Shaping a nanobody against a Limnohabitans cupin

A tryptophan, flanked by a proline and a serine, sat in a loop near the end of the target chain, combining a broad aromatic ring with polar backbone groups. The target was a cupin domain-containing protein from Limnohabitans sp., possibly just one domain of it, and the binder was a nanobody of 118 residues.

The target sequence: MQSFDVEKIEWQEISPDGTCYTLLEGDKQDPVGGFSYLLKLPPGAWDRPHWHTGPARLLVLRGVLKLGLGADFDRDKAVPYAAGSILHVPADEVHFDGCDTETLVFGVAQGPWSTLYVNGEH

The starting nanobody: QVQLQESGGGLVQPGGSLRLSCIASGRTRSIHFVGWFRQVPGKERTFVSGIFWIFDGAYYVNSVKGRFTISRDRAKNTVYLQMNSLKPEDTAVYYCAAQLDNLKSWYWGQGTQVTVSS

Here is the predicted structure of the unmutated complex.
Amino acid sequence: MQSFDVEKIEWQEISPDGTCYTLLEGDKQDPVGGFSYLLKLPPGAWDRPHWHTGPARLLVLRGVLKLGLGADFDRDKAVPYAAGSILHVPADEVHFDGCDTETLVFGVAQGPWSTLYVNGEH
Amino acid sequence: QVQLQESGGGLVQPGGSLRLSCIASGRTRSIHFVGWFRQVPGKERTFVSGIFWIFDGAYYVNSVKGRFTISRDRAKNTVYLQMNSLKPEDTAVYYCAAQLDNLKSWYWGQGTQVTVSS
């Protein structure tokens, strides 16, 4: 049995905007097993349109995750998902996401995992 | 550090074929995913196709499905893009790119020109 305290996480900064990540269990590159992770988005962080090579299920733990579909990066079309929301993001579904307030997301995803930006940039 | 060198671009008639190659050197053991992107002057680069380095999995943008085939030869540190049934809309500079260790950043080649015209 393992437990994780979100207030004691050793964060890895993965973007210049201050977005942070930590792997909880599993391996992103395992083609059979899944993995679980935490994502912390600082206020105003946004990802440009992208998709993933595997599916993910998300639980918004804190804040509001705004997520929109498609390759047209239009923040006004993003739908807000408050804490307690559970989302399923299928493999190859193009989406963009961000937040106005600090947002903490728990994810469970299937490997092998890569994130592919429509324009090669996040 | 990873360095990428593309080759195989050129001029071809509509309906023709080209095979692009991308040779990787440096810390190639850290490569996770290799992709091809293309860029028309005045527009942003766009994803064309990509393949996992170790794992099975090849991906294509809808406009090239059934016409382009990506493959890899790890013994030669090389990724190929076989481009068949070429159309004028495929005219672009094609860039090879590698993603390391699931980072969002890419290492880029210098590009190779593909021109499809009668």

Every structure and every shift in binding described here was computed by a model, and none was measured. Residues were numbered sequentially along each chain, without an antibody numbering scheme. Each candidate was built on the running best and compared with it. Initially that was the starting nanobody, which the model could not place on the target with confidence.

For F52R, in the binder's CDR2, predicted binding was lower. A flat, hydrophobic ring became a flexible, positively charged side chain. Neither version had a dependable pose, so the drop could not be traced to any contact, and Phe52 stayed.

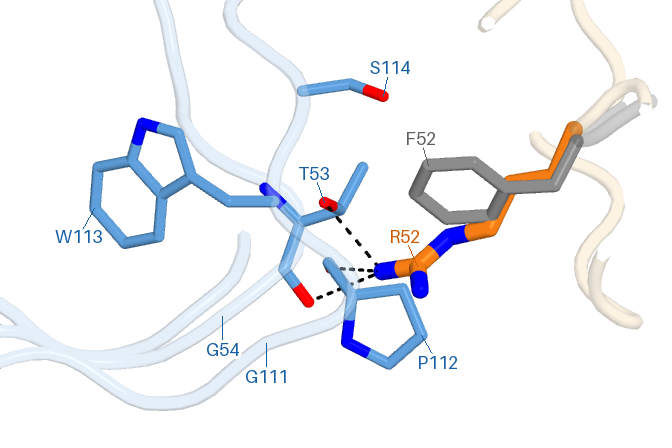
F52R near the target's Thr53, Pro112, Trp113 and Ser114, with the old side chain gray, the new one orange and target residues blue. Dashes in these pictures mark polar contacts in a single prediction; the text counts only contacts that most of the models share.

With Y59K, also in CDR2, the complex was predicted to form less readily. Lysine likewise exchanged an aromatic ring for a positive charge, which is costly to bury without a partner. The placement remained uncertain, so whether that mattered here was unknown.

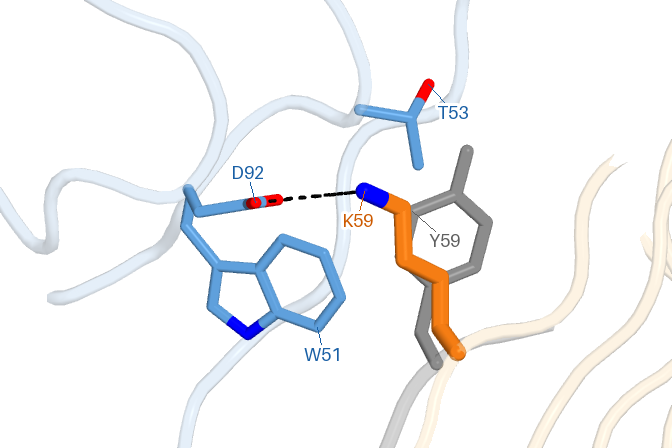
Y59K beside the target's Trp51, Thr53 and Asp92.

Given Y59H, computed binding dropped. Histidine kept a ring at this position, though a smaller and more polar one. Simply having a ring was apparently not enough, but there were no reliable contacts to say why.

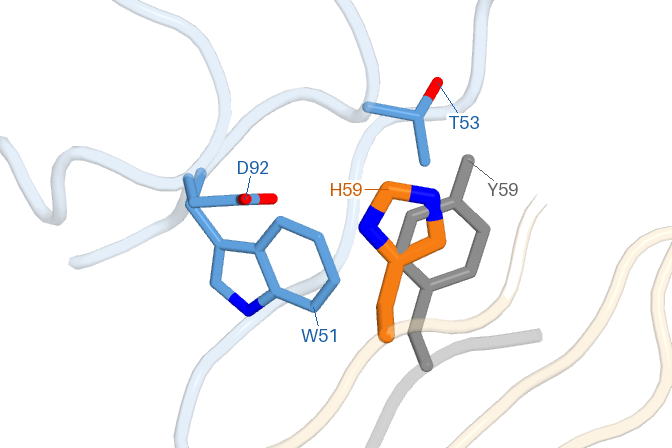
Y59H with target residues Trp51, Thr53 and Asp92.

F52L was likely detrimental to binding, according to the model. Leucine preserved the hydrophobic character of the binder's Phe52 while giving up its flat face. With arginine also ranking lower, this hinted that the ring itself was useful, although the pose was still unresolved.

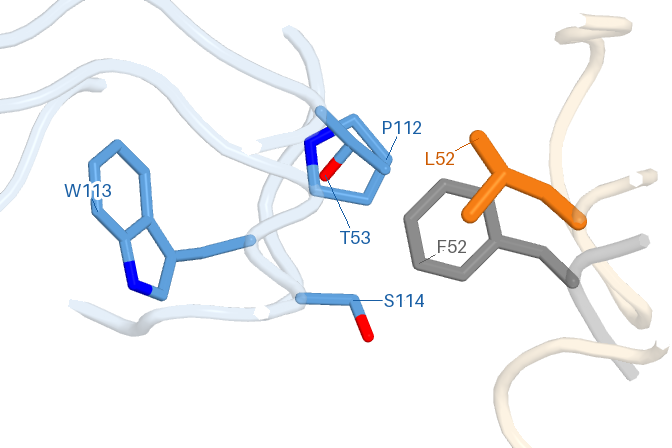
F52L alongside Thr53, Pro112, Trp113 and Ser114 of the target.

Given F55W, the model expected diminished binding. This enlarged another CDR2 aromatic and added a hydrogen bond donor. The nanobody still found no convincing position on the target, leaving the result without a structural explanation.

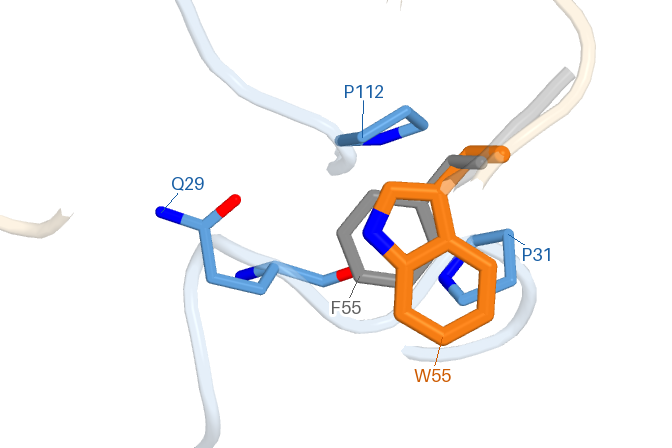
F55W near the target's Gln29, Pro31 and Pro112.

When Q99T was introduced in CDR3, the predicted verdict was impairment. Threonine is polar like glutamine, but shorter and branched close to the backbone. Lost reach was one possible cause, which the uncertain structures could not confirm.

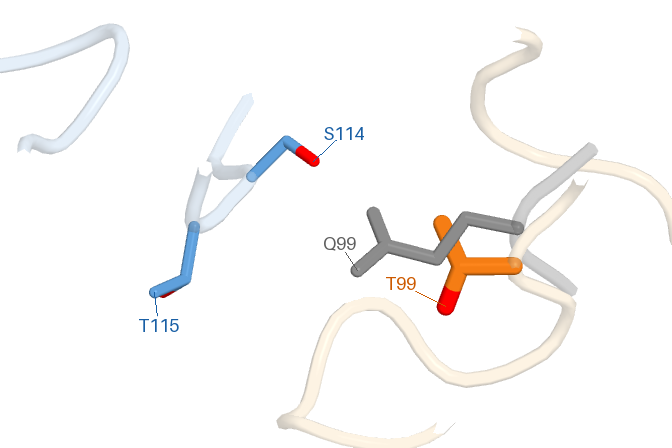
Q99T next to target residues Ser114 and Thr115.

For H32M, in CDR1, modelled binding was lower. Methionine replaced a ring that readily forms hydrogen bonds with a flexible, largely nonpolar chain. Again neither complex was trustworthy enough to show what had been lost.

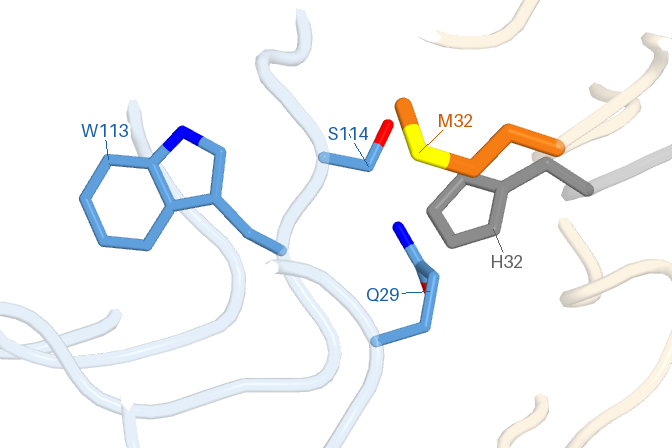
H32M with the target's Gln29, Trp113 and Ser114.

With F52Y+F55G, the complex was expected to form less readily. One CDR2 ring gained a hydroxyl, while the other was removed in favor of a more flexible backbone. The changes came together and yielded no settled pose, so neither could be singled out.

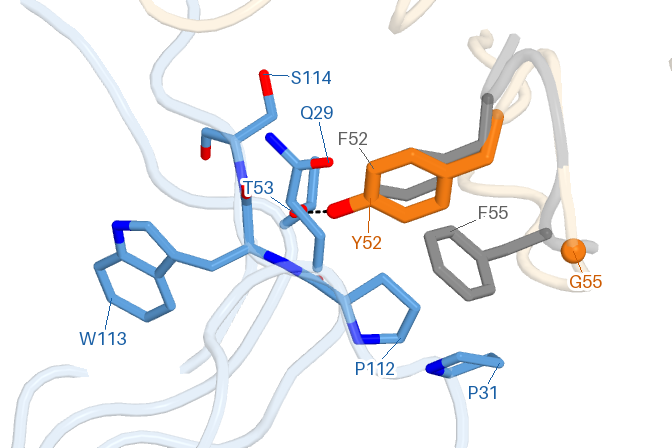
F52Y+F55G among target residues Gln29, Pro31, Thr53, Pro112, Trp113 and Ser114.

Given Y59M, predicted binding dropped. A charged chain, a smaller ring and now a hydrophobic chain had all ranked below the binder's Tyr59. That suggested a preference for tyrosine, though only among poorly defined complexes. The starting nanobody remained the running best.

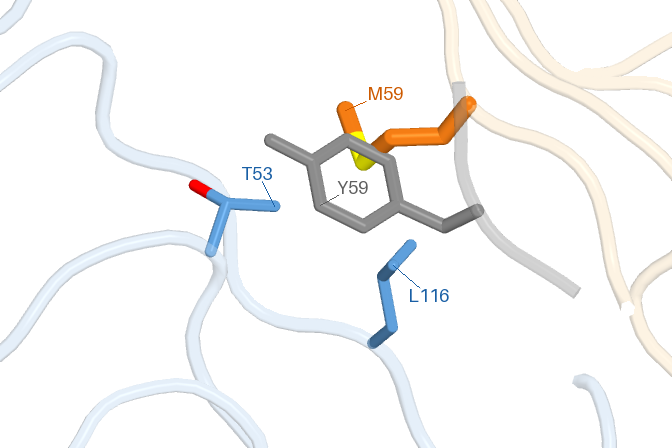
Y59M near Thr53 and Leu116 of the target.

W106Y, in CDR3, was predicted to be strongly beneficial for binding. The nanobody now took up a confident pose, in which its Tyr106 rested against the target's Tyr117 and Gly120, where a strand runs out into the chain's tail. Tyrosine is narrower than tryptophan and may have fitted more easily against this stretch. That was an inference, since the tryptophan version offered no reliable contacts for comparison. W106Y was carried forward.

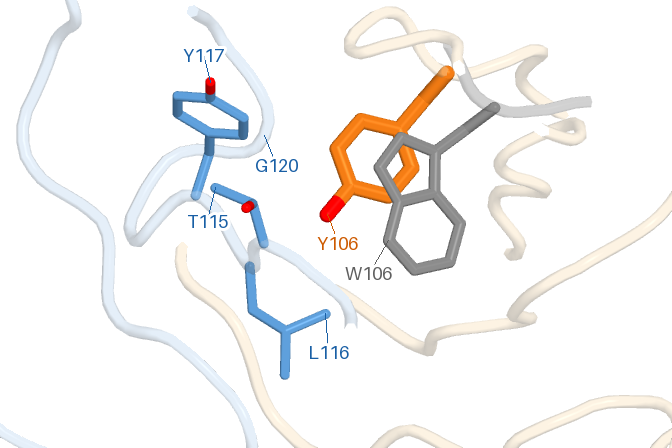
W106Y beside the target's Thr115, Leu116, Tyr117 and Gly120.

Given N102D+S105L, both in CDR3, the model expected greatly improved binding. The binder's Asn102 had lain against the target's Gln12. Asp102 instead packed against the target's Lys28 and Trp113, formed a salt bridge with that lysine, and made a backbone-to-backbone hydrogen bond with Thr115. The binder's Ser105 had hydrogen bonded to the target's His122, whereas Leu105 lay over Gly120. A negative charge is a natural partner for lysine, and a glycine leaves room for a hydrophobic neighbor to approach the backbone.

The interface shifted elsewhere too. The binder's framework Phe47 gained contact with the target's Val118, and the binder's Glu44 no longer sat close to the like-charged target Glu121. A salt bridge between the binder's Lys104 and the target's Asp47 was given up. The gain belonged to the pair of changes, as neither was tested alone, and both joined W106Y in the running best.

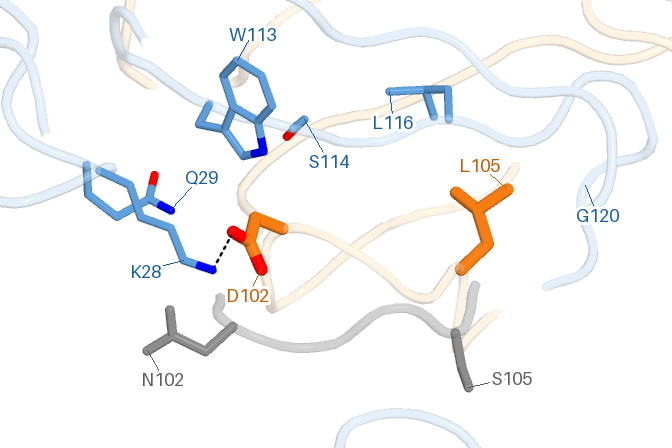
N102D+S105L with the target's Lys28, Gln29, Trp113, Ser114, Leu116 and Gly120, the old binder laid onto the new pose.

When Y59V+D102S was introduced, the predicted verdict was severe impairment. In the running best, the binder's Tyr59 leaned on the target's Trp51 and Thr53, while Asp102 paired with Lys28. After the changes, the model could no longer place the nanobody confidently. Valine lacks the broad face of tyrosine, and serine lacks the charge of aspartate, so two separate footholds may have weakened at once. Their shares could not be separated, and the candidate was set aside.

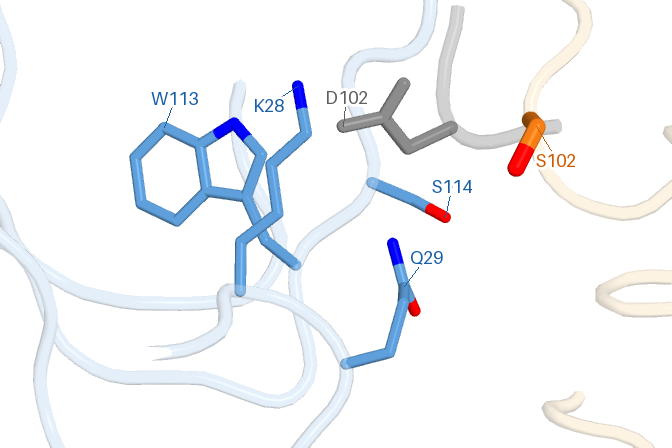
D102S near the target's Lys28, Gln29, Trp113 and Ser114, the variant laid onto the earlier design's pose.

For F33W, in CDR1, predicted binding was much lower. Both the old and new rings touched the target's Leu116, so the visible differences lay elsewhere. The binder's Asp102 lost its packing against Lys28 and its backbone hydrogen bond with Thr115, and the binder's Glu44 again came close to the target's Glu121. The salt bridge from the binder's Lys104 to the target's Asp47 returned, and the binder's Tyr106 gained a hydrogen bond to the backbone of Tyr117, but these evidently did not compensate. The bulkier ring probably nudged the nanobody out of its better seating. Phe33 was kept.

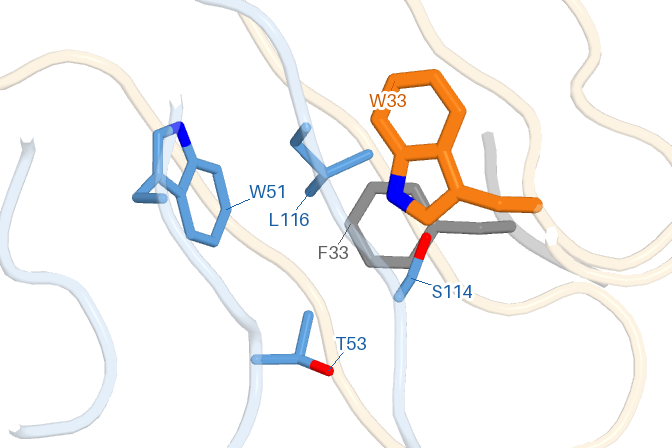
F33W with target residues Trp51, Thr53, Ser114 and Leu116.

With F55Y+L103E, the complex was predicted to form less readily. The binder's Tyr55 met the target's Gln29 and Pro112 just as Phe55 had. In CDR3, Leu103 had nestled against the target's Thr115 and His122, but Glu103 held no lasting contact. A charged side chain may have preferred water to that spot, making L103E the likelier cause, although this candidate alone could not establish it. The running best was unchanged.

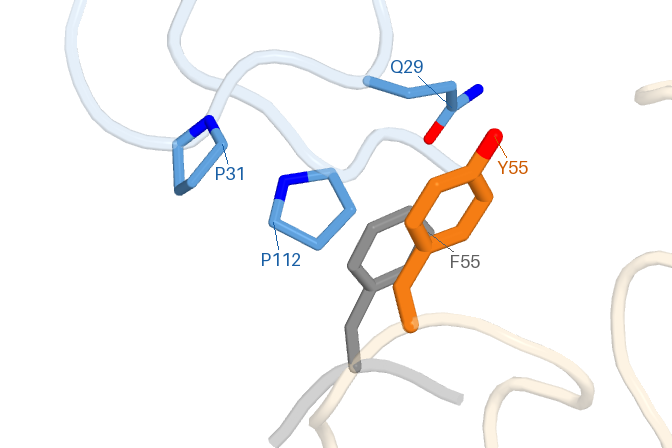
F55Y near the target's Gln29, Pro31 and Pro112.

Given F52V+D102L, computed binding dropped sharply. The binder's Phe52 had spread across the target's Thr53, Pro112, Trp113 and Ser114, whereas Val52 only grazed Thr53 and Ser114. Leu102 lost the salt bridge and backbone hydrogen bond made by aspartate, and merely brushed the target's Gln12, Ile14, Tyr21 and Lys28.

The disturbance spread beyond those positions. The binder's Phe47 left the target's Val118, its Tyr59 left Trp51, and its Gln99 lost a hydrogen bond to Ser114. The binder's His32 gained packing against Ser114, and the same polar contacts from Lys104 and Tyr106 appeared as with F33W, once more in a design predicted to be much poorer. Losing either the broad ring or the charge could plausibly have loosened the fit. Neither change was retained.

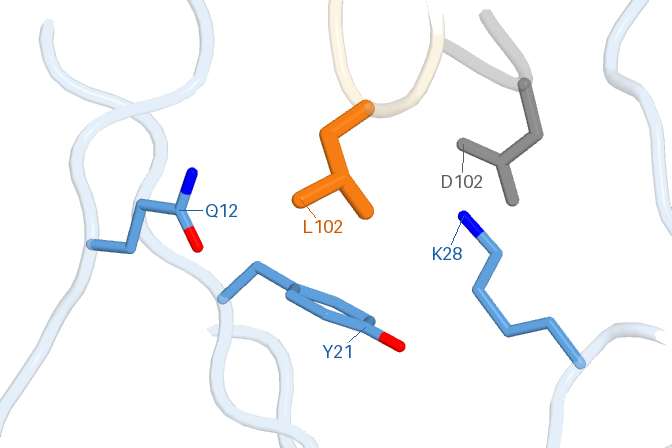
D102L beside the target's Gln12, Tyr21 and Lys28, the old binder laid onto the new pose.

F55Y by itself was predicted to be about neutral for binding. The ring packed against the target's Gln29 and Pro112 with or without the hydroxyl, which seemed to be tolerated while adding little. This also pointed to L103E as the main source of the earlier paired loss. With no clear gain, Phe55 stayed.

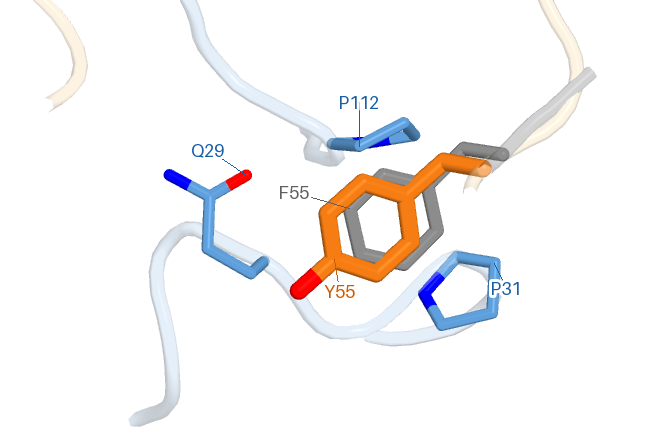
F55Y with Gln29, Pro31 and Pro112 of the target.

The best design overall therefore carried N102D+S105L+W106Y, all in CDR3. Its predicted binding was far better than that of the starting nanobody, and its modelled interface was confident.

The final sequence: QVQLQESGGGLVQPGGSLRLSCIASGRTRSIHFVGWFRQVPGKERTFVSGIFWIFDGAYYVNSVKGRFTISRDRAKNTVYLQMNSLKPEDTAVYYCAAQLDDLKLYYWGQGTQVTVSS

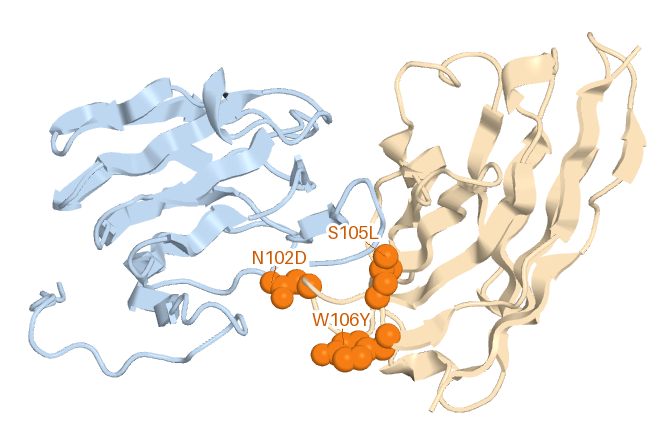
The whole final complex, with the target pale blue, the binder pale orange and the side chains that differ from the start as orange spheres.

Taken together, the predictions favored a binder that followed the target from Pro112 out to His122. Aromatic rings carried much of that surface: the binder's Phe52 over Thr53 and the Trp113 loop, Tyr59 against Trp51 and Thr53, Phe33 on Leu116, and phenylalanine or tyrosine at position 55 beside Gln29 and Pro112. Polar groups secured the same stretch, with the binder's His32 hydrogen bonding to the backbone of Trp113, and its Gln99 to Ser114 and the backbone of Thr115.

In CDR3, the model favored an acidic residue at 102 facing the target's Lys28, together with leucines at 103 and 105 against Thr115, His122 and Gly120. It preferred tyrosine to tryptophan at 106, although that ring was not among the final interface's main contacts. The framework took part as well. The binder's Phe47 packed against Trp51 and Val118 and paired backbones with the latter, Phe37 and Trp108 covered Gly120, the backbone of Arg45 bonded to Asn119, and Glu44 formed a salt bridge with the target's Arg48.

The predictions argued against tryptophan at binder position 33 and, more tentatively, at 55, against giving up the rings at 52 and 59, and against a negative charge at 103. Removing the charge at 102 also looked risky, though it was only tried alongside other changes. The favored arrangement kept the binder's Glu44 away from the target's Glu121 and held Asp102 close against Lys28 and the backbone of Thr115.